# Fitting a helix to a tyrosine-rich surface

How do you grip a surface that is both greasy and polar? This site on peptidyl-tRNA hydrolase from Crocosphaera is crowded with tyrosines, whose rings invite nonpolar packing while their hydroxyls need water or a hydrogen-bonding partner. Charged side chains lie among them. Our candidate is a 68-residue helical minibinder. Every structure and binding outcome here is computed, and none comes from a measurement.

Target sequence: MFIKGQVFNTLGVPTEDMVEWGIELLTLGYDSPNLRILAGLTDLNDRWEVTDYVNKTLKDFNISELTGKDAVIAYTSVILKEFLTRKISQERMLRQIEQLYLSWDYLKEIMDFYLLWNAKYDLSYGDVQYYWPDATRDNINRIIKEQAEMWLKNYS

Starting binder: SELSEEAERLMREAEEKAKEAIANGDEYARKMALQLYANARHALSNAPSDEDLERKLERVEELIREIR

The predicted pose of the binder on its target:
């Protein structure tokens, strides 16, 4: 839950998502002076103000910002957990991780999901893919789920 | 264009890694070649059309097939 706020600055998240995160925390029963202000902000064009209240909210809960590779790894964990709990589809999970991979200089720690996405993409148009040994149309979705579970085990 | 130049660089690197994978059977070299090939394909899909670069990508794909 707090991981989203810890990565907002590093990942350049829209201010709408920052305010929505504040509302989500209140809904779960968290409370602080800066959290109340964050969740109530309406001028989403004032990125400086919204970001300031994200930082103050993290400080209220004594939680540090994540930066660099650590932020990407932490956010990948969130994406994979949302996929495994069926909050997002497999396609959405793979596309989000693809965007992280491409934006963060082909980060090797998430490279396997980029390879799996390309395998699945090619399998949607034919029977031939080069990216993952033994992956076929029949088993690709199971392989992706197994890899998500394994990744979380290795990085948690 | 910057995307065309990046794609060409990625194709050169993918070719080098594919040759390493073929010669050594190295799983890491195979994965690197595949991700570089995929990166080049992505870059070309967003770049102006260029038949010479598309042919170069096809030649890299031929090497990728030899790894399998």
């Amino acid at each position: 839950m707090f991981i989203k706020g810890q990565v907002f600055n590093t990942l350049g998240v829209p201010t709408e998502d920052m305010v929505e995160w504040g509302i989500e925390l209140l809904t779960l029963g968290y409370d602080s002076p800066n959290l109340r202000i964050l969740a109530g902000l309406t001028d989403l064009n004032d990125r400086w103000e919204v970001t300031d209240y994200v930082n103050k909210t993290l400080k209220d809960f004594n939680i540090s910002e994540l930066t660099g590779k650590d932020a990407v790894i932490a956010y990948t964990s969130v994406i994979l957990k949302e996929f495994l709990t069926r909050k997002i589809s497999q396609e959405r999970m793979l596309r989000q991780i693809e965007q992280l991979y491409l934006s963060w200089d082909y980060l090797k720690e998430i490279m396997d999901f980029y390879l799996l996405w390309n395998a699945k993409y090619d399998l949607s148009y034919g029977d031939v893919q080069y990216y993952w040994p033994d992956a076929t149309r029949d088993n690709i979705n199971r392989i992706i789920k197994e890899q998500a579970e394994m990744w979380l085990k290795n990085y948690s | 264009s910057e995307l065309s130049e990046e794609a060409e660089r990625l194709m050169r690197e993918a070719e080098e890694k594919a040759k390493e994978a073929i010669a050594n059977g190295d799983e890491y070299a195979r994965k690197m070649a595949l991700q570089l090939y995929a990166n080049a394909r992505h870059a070309l899909s967003n770049a102006p059309s260029d038949e010479d670069l598309e042919r170069k990508l096809e030649r890299v794909e031929e090497l990728i097939r030899e790894i399998r």

The binder's second helix supplies most of the starting interface, with help from helices 1 and 3. Below, residues numbered above 100 belong to the target and the rest to the binder. Each variant is built on, and compared with, the best design so far.

## The polar contacts of helix 2

What does K31V+Q35K do to predicted affinity? On helix 2, K31 lies against target M111 and L115 and forms a salt bridge with D112, while Q35 touches M111 and hydrogen-bonds to Y101.

Result: It lowers it sharply, and no reliable binding pose emerges. Valine cannot form the salt bridge and lysine cannot accept a hydrogen bond as glutamine can, so either change could be responsible.

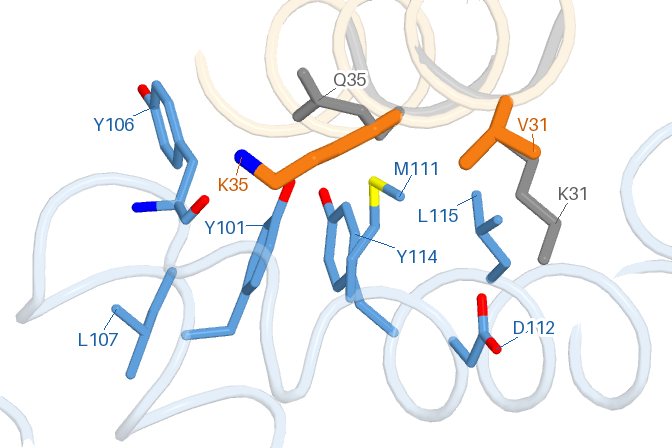
Q35K and K31V overlaid on the earlier pose near target Y101, M111 and D112, with old side chains gray, new ones orange and target residues blue. In every panel, a dashed line is a polar contact in that particular model; a bond that most other predictions lack is treated as absent in the text.

A colleague expects K31E+R41L to bind more poorly; does the prediction agree? K31 pairs with target D112, and R41, farther along helix 2, pairs with D122 and hydrogen-bonds to N118 and Y131.

Result: Yes, predicted binding is far weaker, with no dependable placement. A likely cause is that both aspartates lose their positive partners, and D112 would now face a like charge.

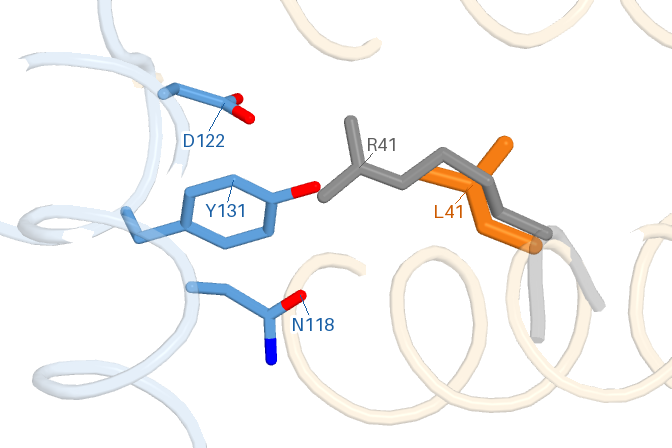
R41L overlaid on the earlier pose, with target N118, D122 and Y131.

How does N39H+E61K affect binding? N39, on helix 2, rests against target Y106 and Y114 and hydrogen-bonds to the latter. E61, on helix 3, touches and hydrogen-bonds to Y130.

Result: It enhances predicted binding, and both substitutions carry forward. H39 packs against target L102 and keeps the backbone hydrogen bond to Y114, while K61 only grazes Y130. Binder Y28 gains contact with M111, and Q35 with Y101 and Y106. That packing may outweigh losses such as the bond from binder E6 to Y106, though neither substitution can be credited alone.

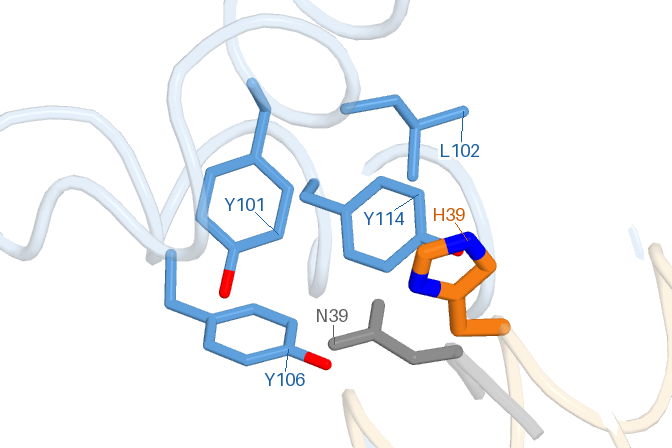
N39H among target Y101, L102, Y106 and Y114.

E13Y+Y28R+K31R would impair recognition of the target: true? E13, on helix 1, brushes target Y106. Y28, on helix 2, leans on K108 and M111, and K31 holds the bridge to D112.

Result: True, predicted recognition is badly impaired, and the pose becomes uncertain. Position 31 keeps its charge, so the trouble may be arginine's shape, the lost ring at 28 or the added ring at 13.

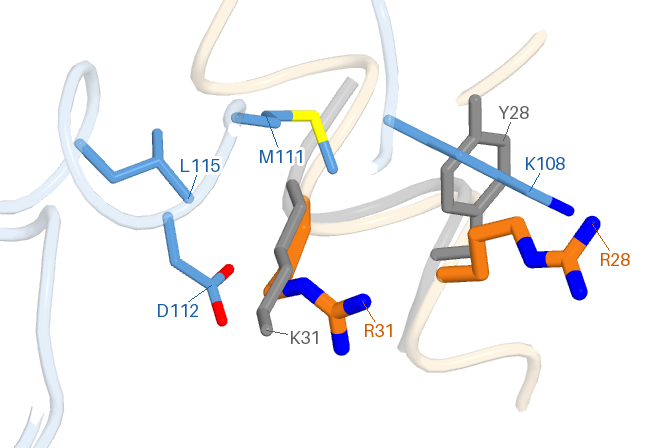
K31R and Y28R overlaid on the earlier pose beside target K108, M111, D112 and L115.

## The middle of the binding face

Does E13R+L34I reduce binding? E13 sits at the fringe of target Y106, while L34, midway along helix 2, nestles against Y130 and Y131.

Result: Yes, predicted binding falls steeply. No trustworthy complex emerges, so there are no new contacts to explain the drop or single out either substitution.

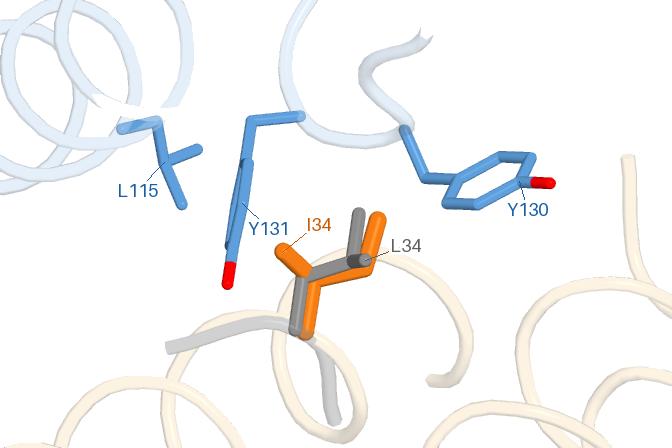
L34I beside target L115, Y130 and Y131.

Is Q35N+A38L bad news for binding? Q35 hydrogen-bonds to target Y101 and also contacts Y106, M111 and Y114. A38, one helical turn away, fits against Y114, N118 and Y131.

Result: Yes, very bad news in the prediction, which leaves the binder without a clear position. Asparagine is one methylene shorter than glutamine and may fall short of Y101, while leucine demands more room than alanine.

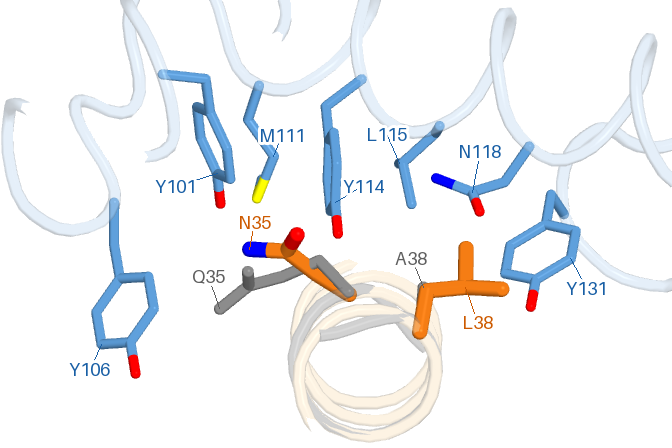
Q35N and A38L overlaid on the earlier pose near target Y101, Y114, N118 and Y131.

What does E13Q+Q35N do to affinity? E13 has only a glancing contact with target Y106, whereas Q35 is well surrounded and bonded to Y101.

Result: It greatly lowers predicted affinity, and the pose is again unreliable. Q35N is common to this variant and the previous one, which suggests that the amide's reach matters, although it is not tested alone.

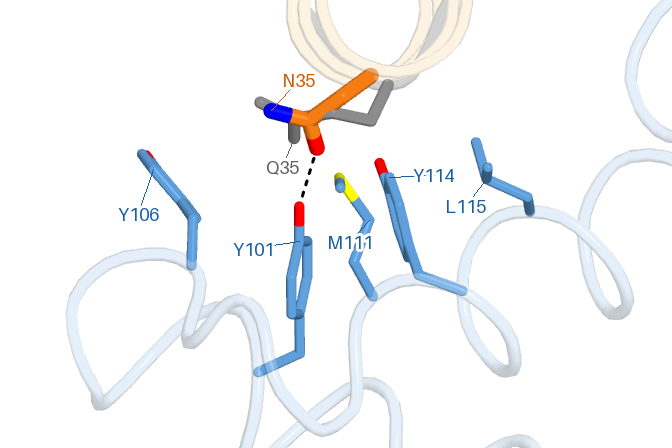
Q35N with target Y101, Y106, M111, Y114 and L115.

Would a colleague be justified in expecting poorer binding from R30I+L34W+Q35E? R30, on helix 2, skims target Y130, Y131 and P133. L34 presses against those same tyrosines, and Q35 bonds to Y101.

Result: Yes, modelled binding is much poorer, without a convincing pose. Tryptophan may be too bulky, and glutamate would bring a charge into a sheltered spot, where shedding water is costly.

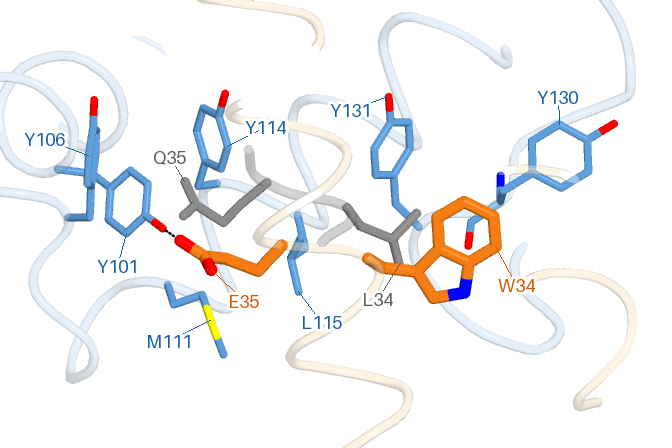
Q35E and L34W near target Y101, Y114, Y130 and Y131.

What effect does R30K+H39A have on binding? R30 lightly touches the target loop around Y131, and H39 contacts L102 and makes a backbone hydrogen bond to Y114.

Result: It severely impairs predicted binding. K30 has no lasting contact, while A39 keeps the backbone bond and touches target Y106. Some starting contacts return, but binder Y28 loses M111, and Q35 loses Y106 and Y114. Histidine may help seat this stretch of helix, though R30K could also contribute.

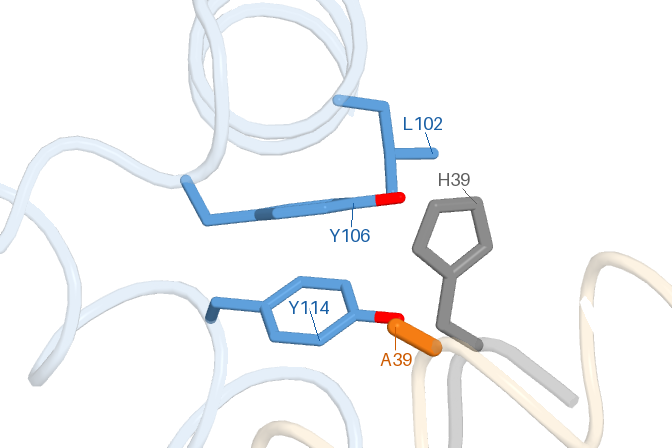
H39A beside target L102, Y106 and Y114.

True or false: Y28R+A38Y would impair recognition? Y28 covers target K108 and M111, and A38 sits close to Y114, N118 and Y131.

Result: True, computed recognition suffers greatly, and the binder cannot be placed with confidence. A tyrosine probably crowds the space that suits alanine's methyl, and arginine at 28 would bring positive charge near target K108.

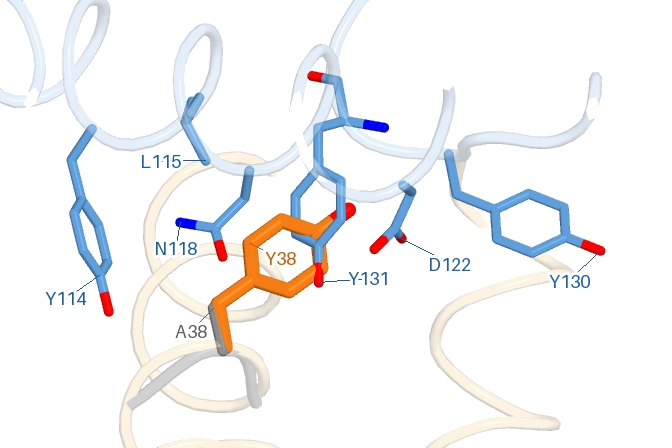
A38Y overlaid on the earlier pose among target Y114, N118, Y130 and Y131.

## The Y106 edge and the flanking helices

Does M32R+L36I reduce binding? Both sit on helix 2, where M32 grazes target Y106 and M111, and L36 lies against Y106.

Result: Yes, it reduces predicted binding heavily and leaves no well-defined pose. A charge beside M111 may be unwelcome, or isoleucine's branching may fit poorly against Y106.

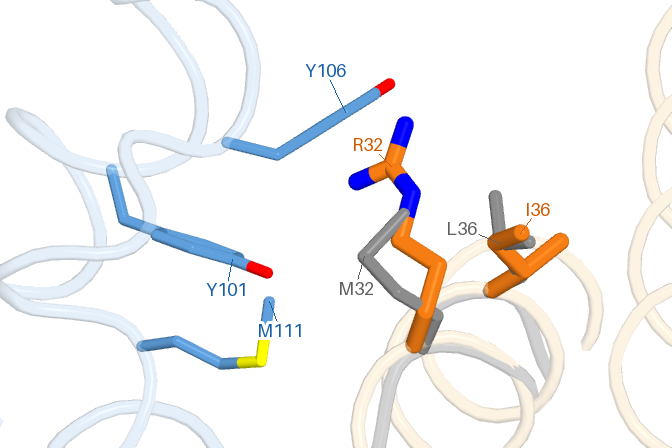
M32R and L36I with target Y101, Y106 and M111.

Is E13R+I64L bad news for the binder? E13 just reaches target Y106, and I64, on helix 3, has no consistent target contact.

Result: No, it is good news for predicted binding, and both substitutions are kept. R13 still only brushes Y106, and L64 makes no steady contact. Elsewhere, binder M32 gains packing with M111, and H39 both touches and hydrogen-bonds to Y106. The substituted residues' own contacts do not explain the gain, which may be indirect.

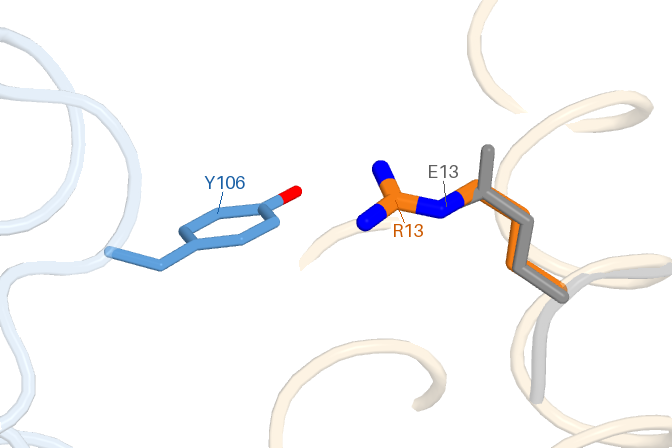
E13R beside target Y106.

What does L10Y+L34S+A38L do to affinity? L10, on helix 1, skims target Y106. L34 contacts Y130 and Y131, and A38 meets Y114, N118 and Y131.

Result: It lowers predicted affinity by a wide margin. Y10 remains peripheral, S34 bonds to the backbone of target Y130 and touches Y131, and L38 keeps alanine's neighbors. Binder Q35 and H39 gain contacts, but Y28 loses K108 and M111, and M32 also loses M111. The new side chains seem to fit at the expense of packing near the start of helix 2.

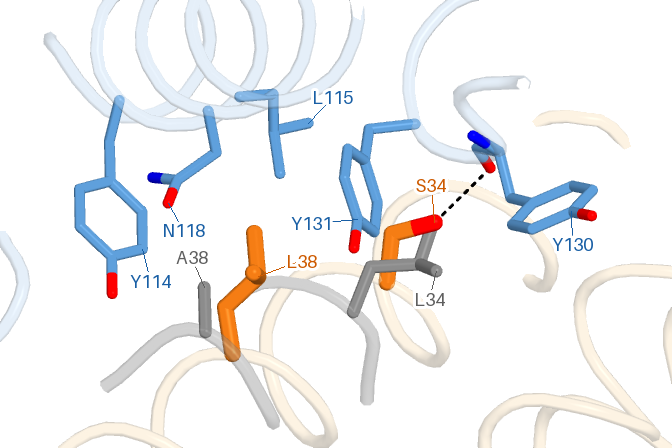
A38L and L34S among target Y114, N118, Y130 and Y131.

## Around D122 and the tyrosine loop

A colleague suspects that S4V+L34I+H42R binds more poorly; is that so? L34 rests on target Y130 and Y131. Neither S4, on helix 1, nor H42, on helix 2, steadily touches the target.

Result: No, it is predicted to bind more strongly and becomes the best design so far. R42 forms a salt bridge with target D122, hydrogen-bonds to Y131 and to the side chain and backbone of N118, and lies against Y121 and Y131. I34 keeps Y131, while V4 stays out of contact. The pose shifts, with binder Y28 bonding to the backbone of Y106 as L36 leaves that residue.

Arginine's long reach and charged, hydrogen-donating tip plausibly suit this patch, but its contribution is not isolated. Notice also that E13R and L34I, which fared badly together earlier, now coexist: their effect appears to depend on the surrounding sequence.

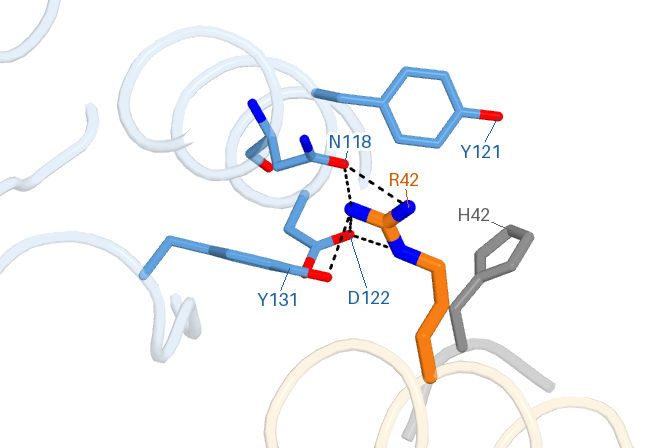
H42R with target N118, Y121, D122 and Y131, the old binder overlaid on the new pose.

How does I34V+Q35N+A38S change binding? In the shifted pose, I34 contacts target Y131, Q35 bonds to Y101 and touches Y114 and L115, and A38 meets Y130 and Y131.

Result: It strongly impairs predicted binding, with no credible pose remaining. Shortening two side chains and making a third polar probably loosens the center of the interface.

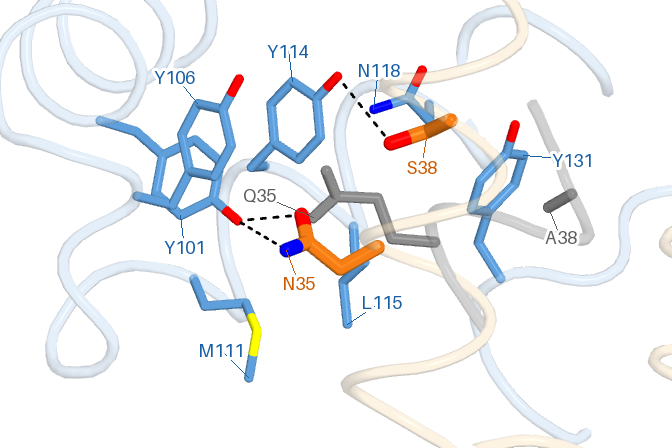
Q35N and A38S near target Y101, Y114, L115 and Y131.

R42D+K61S would impair recognition: is that true? R42 engages target N118, Y121, D122 and Y131, while K61 hardly reaches Y130.

Result: True, predicted recognition is far worse, and the binder's position is unresolved. Aspartate lacks arginine's reach and hydrogen-bond donors and would face the negative D122, making it the likelier cause.

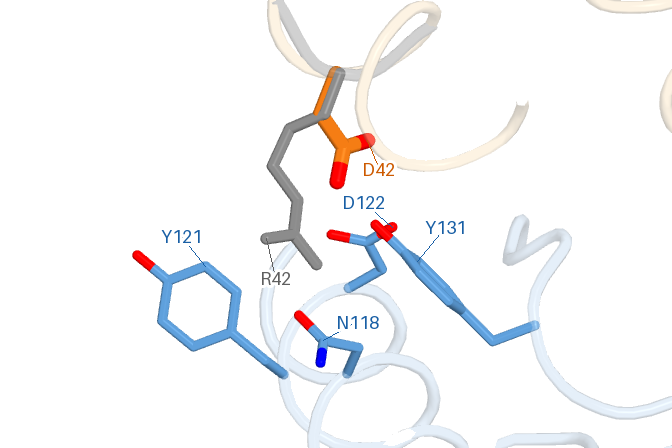
R42D overlaid on the earlier pose with target N118, Y121, D122 and Y131.

Does Q35R+R42E+R68Q reduce binding? Q35 bonds to target Y101, R42 pairs with D122, and R68, at the binder's tail, brushes P133.

Result: Yes, modelled binding drops drastically, and no firm pose is found. Glutamate is longer than aspartate but would still repel D122, and arginine may overfill the space at 35.

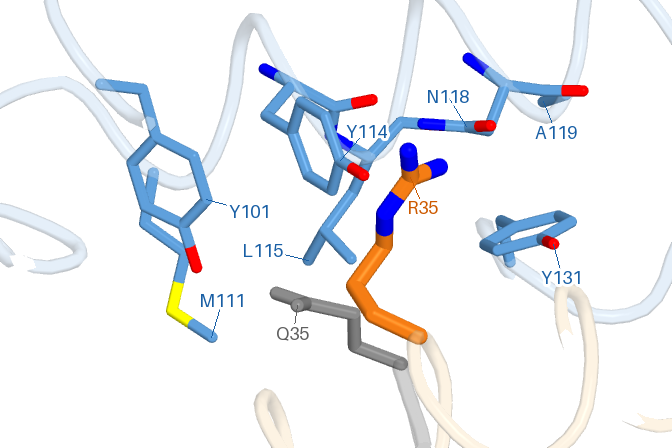
Q35R overlaid on the earlier pose near target Y101, M111, Y114 and L115.

Would I34V+R68A be bad news for binding? I34 sits against target Y131, and R68 makes only slight contact with P133.

Result: Yes, predicted binding is much weaker. V34 touches target L115 and Y131, and A68 has no stable partner. The binder shifts, bringing its R30 and Y37 onto the Y131 loop, while Y28 loses Y106 and K108, and M32 loses Y106. The gains at the loop apparently fail to repay the losses at the other edge.

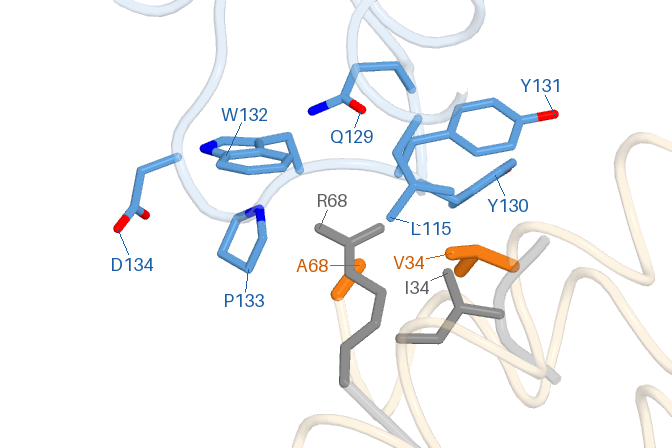
I34V and R68A with target L115, Y130, Y131 and P133.

What does R13F+L64R do to affinity? R13 grazes target Y106, and L64 lies against Y130 in the current pose.

Result: It lowers predicted affinity substantially. The pose shifts, F13 packs against target Y101, M111, Y114 and L115, and R64 makes no persistent contact. Binder I34 loses its packing with Y131, as does Q35 with Y101. Phenylalanine may compete for the surface that helix 2 uses, and losing leucine's contact with Y130 may add to the cost.

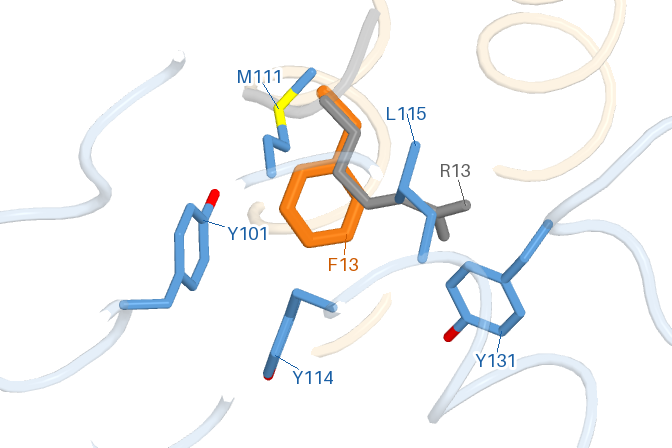
R13F among target Y101, M111, Y114, L115 and Y131, the old binder overlaid on the new pose.

## The whole interface

The best design overall is S4V+E13R+L34I+N39H+H42R+E61K+I64L. It is predicted to bind far better than the start, with a confidently modelled interface.

Final binder: SELVEEAERLMRRAEEKAKEAIANGDEYARKMAIQLYAHARRALSNAPSDEDLERKLERVKELLREIR

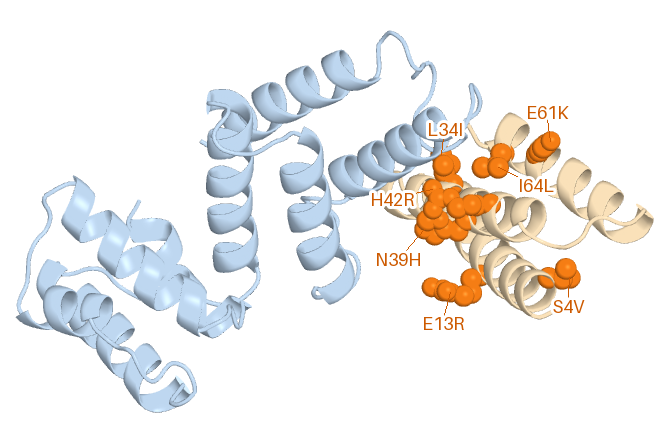
The final complex, with the target pale blue, the binder pale orange and side chains that differ from the start as orange spheres.

The predictions favor a binder whose helix 2 carries the interface, although substitutions always come in groups here, so each position's preference is an inference. Near the helix's start, they favor aromatic Y28 and nonpolar M32 against target M111 and the Y106 edge, with K31 laying its chain across M111 and L115 and pairing with D112.

In the middle, they favor leucine or isoleucine at 34 against target Y131, depending on context, a neutral glutamine at 35 to reach Y101, and a small alanine at 38. Farther along, H39 offers both a ring and hydrogen bonds to Y114 and Y131, while R41 and R42 meet D122 with positive charge. From helix 3, L64 adds nonpolar contact with Y130.

The predictions disfavor acidic residues at 31 or 42, a shorter or charged side chain at 35, bulk at 38, a change of size at 34, and arginine at 28 or 32. They also argue against adding contacts at the rim when the price is unseating helix 2.